A binder for a YdhG-like protein, one mutation at a time

The target is a YdhG-like domain-containing protein from a Chloroflexota bacterium; the sequence shown may be one domain of it.

Target sequence: MPVGRSGVPTRKLTAKPAKTVDDYIASAPKDRRAALTKLRQTIKAAAPKATEIVSYGMAGFKQGGERVAYFAYWKAHTALYGTSREFIDAHAAELKPYVQSKGTLQFPAGKPLPYGLVTKIVKDRVAEIERAG

Starting binder: SFEEFLKNYKSMSAEEVADKLYDLVIESAKEDGLSDPDDIYLVFIAYVEAAMGSIPDSMEEDLFEPFLENGKITKEQFIEIYKKYANQ

Structure prediction before any mutation:
């Protein structure tokens, strides 16, 4: 984010960080890209009706205007956002190693991501969206 | 103004800094005509980074969660998060 000469941040964002999830993943360190690509494909397979967006500078997935999942890469981890507290409580033993806060799961960058668990999370959210619709 | 804030913030408590910083972000977003939560989130990130010199990854994540859930962050939520990292 640009900051002016006096330290005042710019008021208007005229350019977005990444325009597509492809570009978002390409912006990651090379050694992270395969895992992020598989995470993306895992989400798409679990939510075949969802569309991809880049929002908040992160990879996002929506179905019918409803949030399905968001993920982001960080220096030490990959995060999955928006997992419901109900799902976390119902799957506490499986999810406890990854829970950071309310609905945020963090997966250490140096370890394989738990793609099967991601599938369960996304399918649960899709089922919720489809029951409400 | 943010410039005046930067001159004085070191004499302020974390609560006072966060309270004033929140207002500055909201005022700045309003002046620039920003209403999209996506844009407002990024203004928060920029102002925190300017005030603290850097912003920890975990703080960016903490600030993001209210926006994902509610489309905005309240002053009370922001103060809580800011205090968590200002005392580290």
């Amino acid at each position: 984010m640009p900051v002016g000469r006096s330290g005042v941040p710019t008021r208007k964002l005229t350019a977005k960080p990444a325009k597509t999830v492809d570009d978002y993943i390409a912006s990651a360190p090379k050694d992270r890209r395969a895992a992020l690509t598989k995470l993306r494909q895992t989400i798409k397979a679990a939510a075949p009706k969802a569309t991809e967006i880049v929002s908040y500078g992160m990879a996002g997935f929506k179905q019918g205007g409803e949030r399905v999942a968001y993920f982001a890469y960080w220096k030490a981890h990959t995060a999955l956002y928006g997992t419901s507290r109900e799902f976390i409580d119902a799957h506490a033993a499986e999810l406890k190693p990854y829970v950071q806060s309310k609905g945020t799961l963090q997966f250490p960058a140096g370890k394989p991501l738990p793609y099967g668990l991601v599938t369960k999370i996304v399918k649960d959210r899709v089922a919720e969206i489809e029951r409400a619709g | 103004s943010f410039e005046e804030f930067l001159k004085n913030y070191k004499s302020m408590s974390a609560e006072e800094v966060a309270d004033k910083l929140y207002d500055l972000v909201i005022e700045s977003a309003k002046e620039d005509g920003l209403s999209d939560p996506d844009d407002i989130y990024l203004v928060f990130i920029a102002y925190v980074e300017a005030a603290m010199g850097s912003i920890p990854d975990s703080m960016e994540e903490d600030l993001f969660e209210p926006f994902l859930e509610n489309g905005k962050i309240t002053k009370e939520q922001f103060i809580e998060i800011y205090k968590k990292y200002a005392n580290q």

Both the structures and the outcomes below are computed, not measured: each effect comes from a structure prediction model's view of the interface, and no experiment has confirmed any of them.

The first candidate carried three mutations, A46R, F67L and L68V. In the starting design, the binder's A46, on helix 3, sat against the target's P9. F67 and L68 are neighbors on helix 4: F67 rested on the target's Y56, while L68 covered R67, Y70 and Y81. Predicted binding affinity following A46R, F67L and L68V turned out much lower, so the starting design remained the running best. The model could not place this candidate at the site with any confidence, so there are no new contacts to read. Two of the changes trimmed greasy side chains, which may have cost contact area, but the three were never separated here.

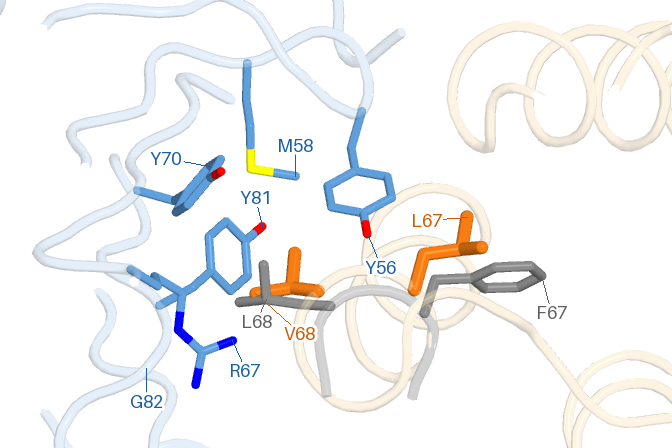
Close-up of L68V and F67L, with the old side chains in gray, the new ones in orange, and the target's Y56, M58, R67, Y70, Y81 and G82 in blue. Each close-up shows one of several predicted models, with close polar atoms joined by dashes; the text counts only contacts that most of the models share.

Next came a single mutation, E60I, also on helix 4. The binder's E60 lay against the target's W74. Note on E60I: predicted binding went down, and the starting design stayed in place. Again the model gave no trustworthy placement. Isoleucine is greasy and uncharged where glutamate is charged, and one inference is that this spot beside W74 does not reward the swap, even though tryptophan is itself largely greasy.

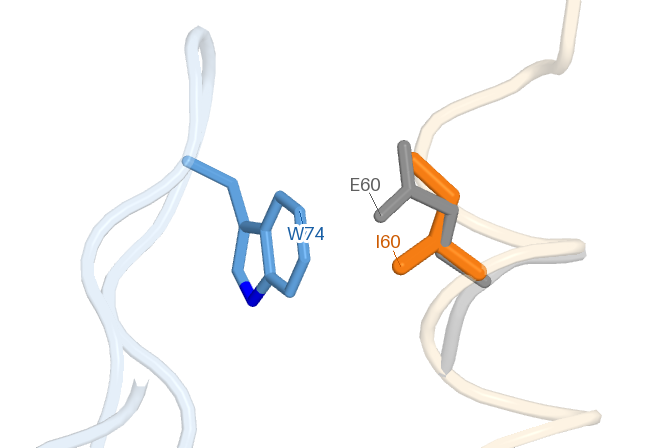
Close-up of E60I beside the target's W74.

The third candidate carried D32Y. The binder's D32, on helix 2, had no steady contact with the target. Relative to the running best, D32Y made the binder an equivalent binder of the target, by prediction, and it was not carried forward. The new Y32 did reach the target's V8, and the binder shifted in its modelled pose. Elsewhere, the binder's E69 gained a salt bridge with the target's K102, while its E3 lost contact with S6. Gains and losses may simply have offset each other.

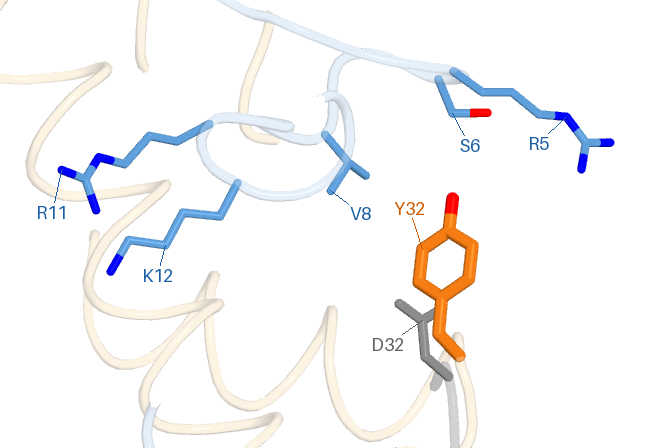
Close-up of D32Y near the target's R5, S6, V8, R11 and K12.

Two mutations followed together, M52K and L68F. The binder's M52, on helix 3, touched nothing steadily, and L68 still covered the target's R67, Y70 and Y81. Predicted binding affinity following M52K and L68F turned out higher, and this candidate became the running best, so both mutations were carried forward. K52 still had no steady contact. F68 kept all three of the old neighbors and added G82, and its backbone now hydrogen-bonded to R67. In exchange, the binder's E61 lost its packing against Y81, and F64 lost Y70. The larger aromatic ring probably filled this patch better than leucine did, though M52K arrived at the same time and its share is unknown.

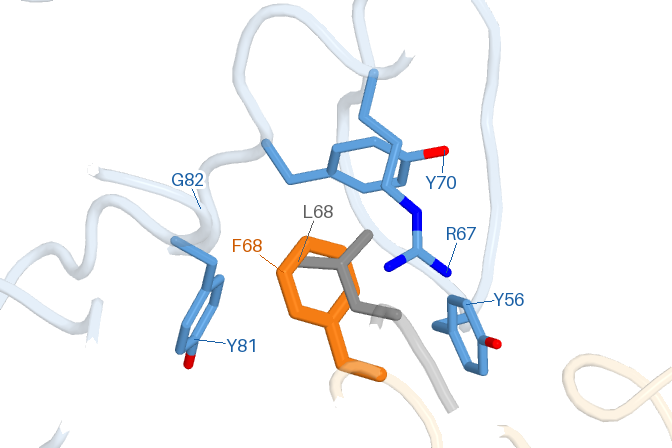
Close-up of L68F against the target's Y56, R67, Y70, Y81 and G82.

The next candidate tried D57I with F68A. The binder's D57, near the start of helix 4, packed on the target's W74, and its side chain hydrogen-bonded to the backbone of K75. F68 held the patch just described. Note on D57I and F68A: predicted binding went down sharply, and the running best was kept. No reliable pose came back. Alanine removes the whole aromatic ring and isoleucine cannot make the aspartate's hydrogen bond, so either change could have hurt; this pair alone does not say which.

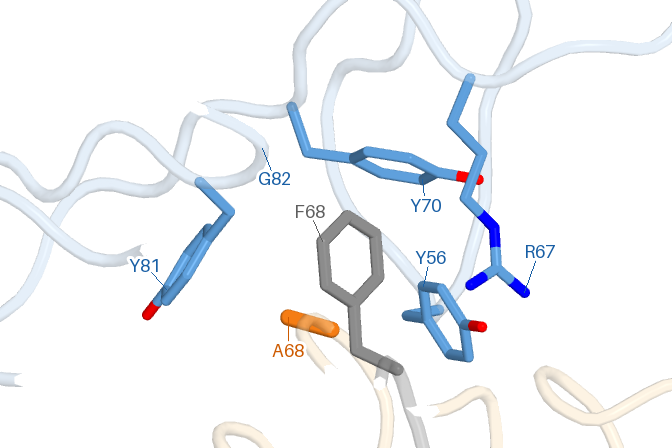
Close-up of F68A at the target's Y56, R67, Y70, Y81 and G82.

F68A was then tried by itself, with D57 left intact. Its starting point was the same: F68 lay over the target's R67, Y70, Y81 and G82, with a backbone hydrogen bond to R67. Relative to the running best, F68A made the binder a much poorer binder of the target, by prediction, and it was dropped. The model lost confidence in the pose once more. Here the effect is isolated: removing this one ring was enough for a large predicted loss, most likely because alanine is too small to cover the patch.

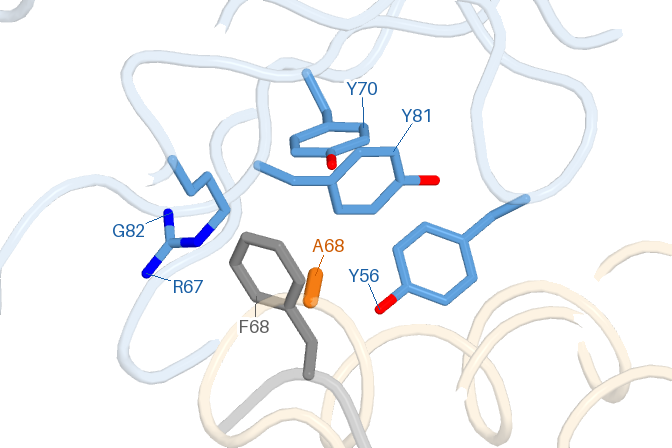
Close-up of F68A, tried alone, at the target's Y56, R67, Y70, Y81 and G82.

Another triple came next: P37D, Y47F and F68P. The binder's P37 and Y47 are both on helix 3, P37 against the target's Y56 and Y47 against V8. F68 was as before. Predicted binding affinity following P37D, Y47F and F68P turned out much lower, and the running best did not change. There was no dependable placement to inspect. Proline removes the aromatic ring at position 68 and tends to disrupt helices, so F68P is a plausible contributor, but the other two mutations cannot be cleared.

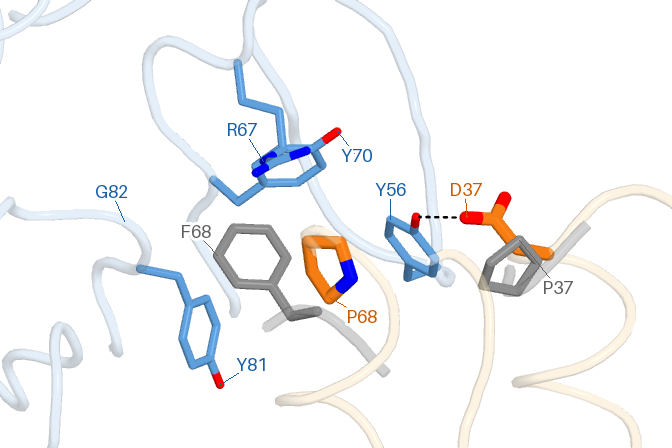
Close-up of F68P and P37D, with the target's Y56, R67, Y70, Y81 and G82.

Attention returned to position 57 with D57S alone. The aspartate packed on the target's W74 and hydrogen-bonded through its side chain to the backbone of K75. Note on D57S: predicted binding went down, and the mutation was not kept. S57 preserved the hydrogen bond to K75's backbone but lost the contact with W74. Serine is smaller and carries no charge, so the hydrogen bond by itself was apparently not enough.

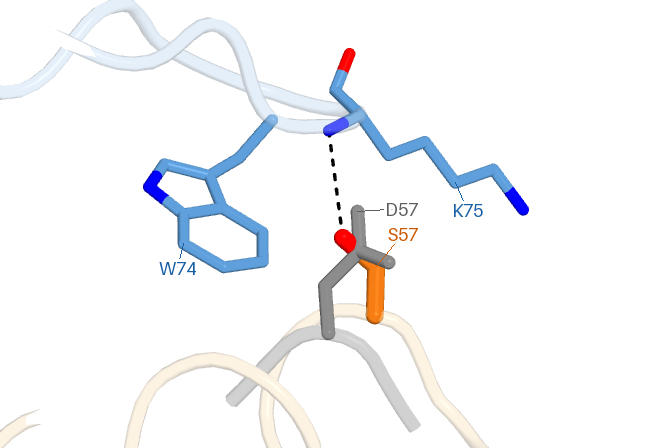
Close-up of D57S with the target's W74 and K75.

The following candidate carried A46D. In the running best, the binder's A46 only grazed the target's P9 and T10. Relative to the running best, A46D made the binder a better binder of the target, by prediction, and it was carried forward. D46 itself made no more than a light contact with P9. Elsewhere, the binder's D32 gained a hydrogen bond to S6, while F2 let go of V8. These contacts don't clearly explain the gain.

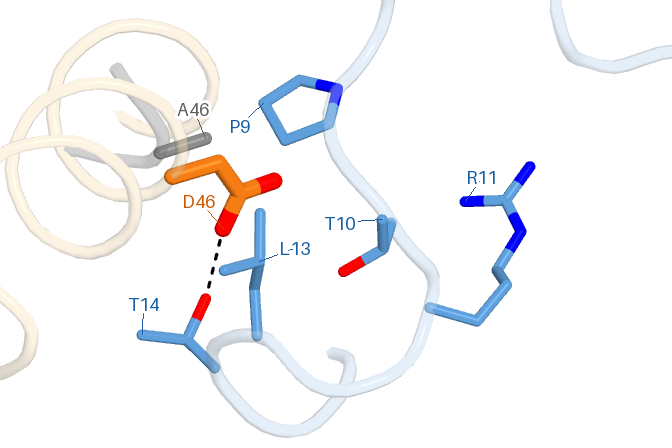
Close-up of A46D with the target's P9, T10, R11, L13 and T14.

Three mutations then came together: S54E, M59F and E60K. The binder's S54, in the loop before helix 4, and M59, on that helix, had no steady contact. E60 rested on the target's W74. Predicted binding affinity following S54E, M59F and E60K turned out higher, and all three joined the running best. E54 formed a salt bridge with the target's K75, K60 held on to W74, and F59 still touched nothing steadily. F2 gained contact with G7, while D32 lost its hydrogen bond to S6. The new pairing of opposite charges at K75 is the most visible candidate for the gain, though the three mutations were not tested apart.

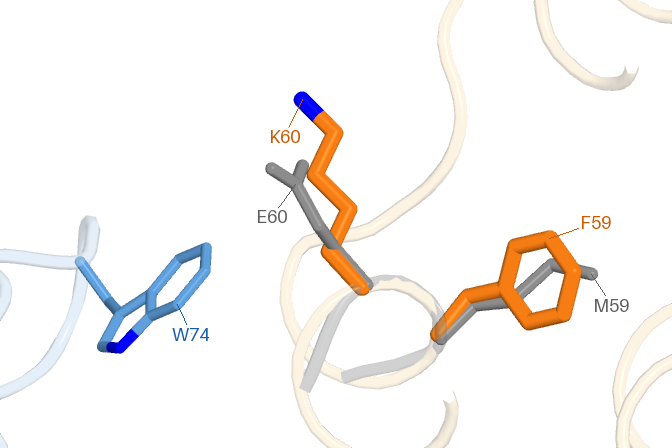
Close-up of E60K and M59F, with the target's W74.

D32K and D39G were next. Neither D32, on helix 2, nor D39, on helix 3, had a steady contact with the target in the running best. Note on D32K and D39G: predicted binding went up, and both mutations were carried forward. K32 and G39 made no steady contact either. The listed contacts offer no explanation, and the two mutations cannot be told apart.

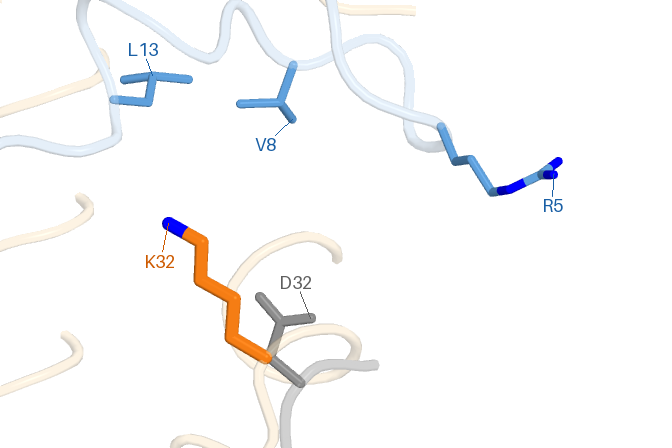
Close-up of D32K near the target's R5, V8 and L13.

The next candidate paired F2L with F64M. The binder's F2, on helix 1, packed on the target's P9 and L13, and F64, on helix 4, packed on Y56, M58 and Y81. Relative to the running best, F2L and F64M made the binder a much poorer binder of the target, by prediction, and neither was kept. L2 lost its steady contact altogether, whereas M64 touched the same three residues as before. The pose shifted, and F68 exchanged G82 for M58. Both mutations replaced an aromatic ring with a non-aromatic chain, which may be the common problem, but the blame can't be divided.

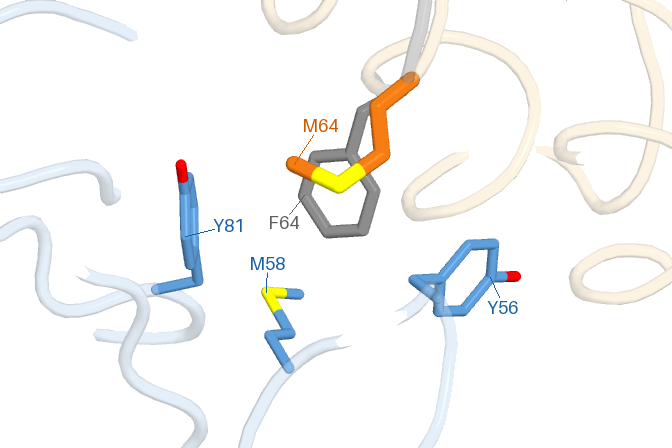
Close-up of F64M with the target's Y56, M58 and Y81.

N8E and K60I followed. The binder's N8, on helix 1, had no steady contact, and K60 packed on the target's W74. Predicted binding affinity following N8E and K60I turned out lower, and the running best stood. E8 found no steady contact, and I60 still packed on W74. Yet the salt bridge between the binder's E54 and K75 was gone, as was the hydrogen bond from E61 to Q106. Losing those polar links may account for the drop, and touching W74 was evidently not enough to make up for it.

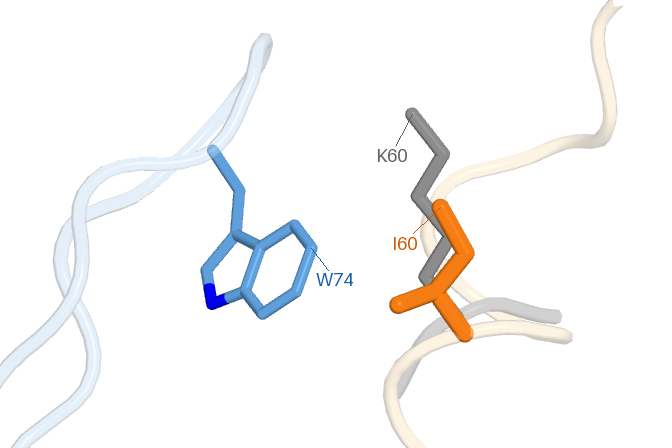
Close-up of K60I beside the target's W74.

Position 57 came up again with D57P. The aspartate still packed on the target's W74 and hydrogen-bonded to the backbone of K75. Note on D57P: predicted binding went down sharply, and the mutation was discarded. P57 kept the contact with W74 but lost the hydrogen bond, and E54's salt bridge with K75 disappeared too. Proline's side chain has no polar group to replace the aspartate's, which probably explains part of the loss.

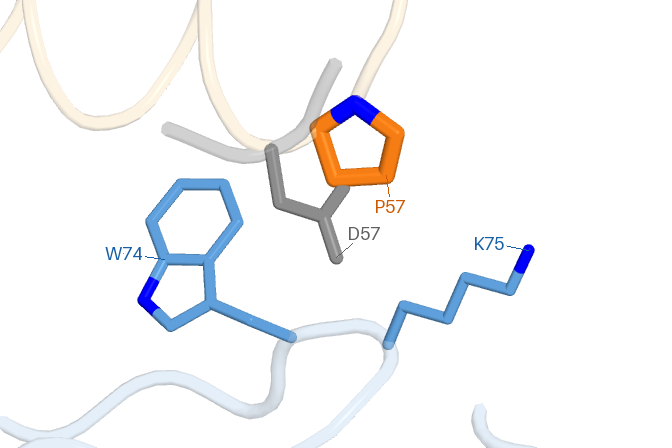
Close-up of D57P with the target's W74 and K75.

Then came E3D with E61L. The binder's E3, on helix 1, only brushed the target's V3 and G7. E61, on helix 4, hydrogen-bonded to W74, H77, Y81 and Q106 and also packed on W74. Relative to the running best, E3D and E61L made the binder a much poorer binder of the target, by prediction, and both were dropped. No confident placement emerged. Leucine cannot form a side-chain hydrogen bond, so E61L is the likelier culprit, though E3D was never tested alone.

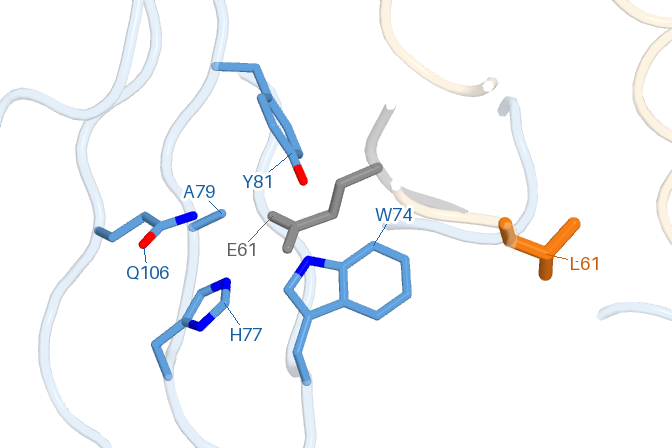
Close-up of E61L, laid onto the earlier design's pose, with the target's W74, H77, A79, Y81 and Q106.

The last candidate combined K60A and F64P. The binder's K60 packed on the target's W74, and F64 on Y56, M58 and Y81. Predicted binding affinity following K60A and F64P turned out much lower, leaving the running best unchanged. The model again failed to settle on a pose. Both side chains shrank, and proline in a helix is often disruptive, so F64P may have done much of the damage, but the pair was not split.

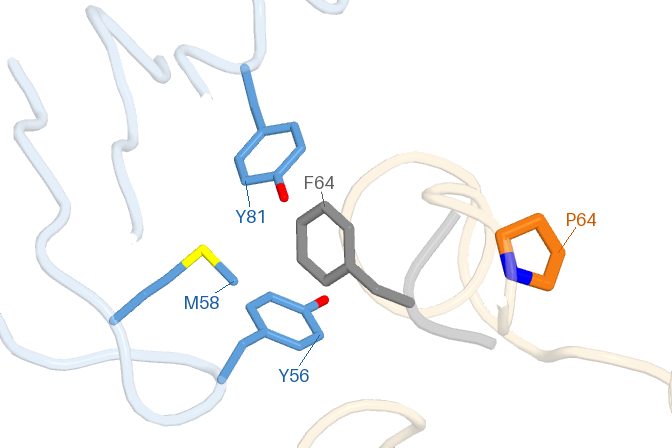
Close-up of F64P, laid onto the earlier design's pose, with the target's Y56, M58 and Y81.

The overall best was therefore the candidate that added D32K and D39G. It also carries M52K, L68F, A46D, S54E, M59F and E60K, and it is predicted to bind far better than the starting design.

Final binder: SFEEFLKNYKSMSAEEVADKLYDLVIESAKEKGLSDPDGIYLVFIDYVEAAKGEIPDSFKEDLFEPFFENGKITKEQFIEIYKKYANQ

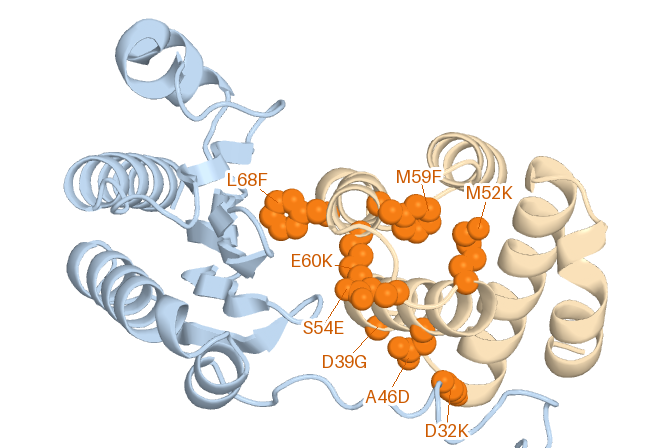
The whole final complex, with the target in pale blue, the binder in pale orange, and the side chains that differ from the start as orange spheres.

What does this target want from a binder? The predictions favor an aromatic patch on helix 4. Position 68 should be phenylalanine, covering the target's R67, Y70, Y81 and G82: alanine alone was heavily penalized, and valine and proline failed in mixed company. F64 and F67, which meet Y56, are best left aromatic, and so is F2 against P9 and L13, although their replacements were always tested alongside other changes.

Beside that patch, the target rewards polar and charged groups. Position 57 favors aspartate, which both packs on W74 and hydrogen-bonds to K75's backbone; serine and proline each kept only one of those contacts, and both fared worse. E61, with its four hydrogen-bonding partners, looks worth protecting, and a glutamate at 54 can pair with K75. At position 60, a long charged side chain appears to suit W74 better than isoleucine, which lost ground alone and again alongside N8E.

On helix 3, P37 and Y41 rest on Y56, and D38 hydrogen-bonds to S55; keeping them is the cautious choice, since only P37 was varied, and then in a group. Aspartate at 46 was favored for reasons the contacts don't reveal, as was the pair of changes at 32 and 39. The things to avoid are shrinking the aromatic residues, putting proline into helix 4, and trading its hydrogen-bonding acids for greasy side chains.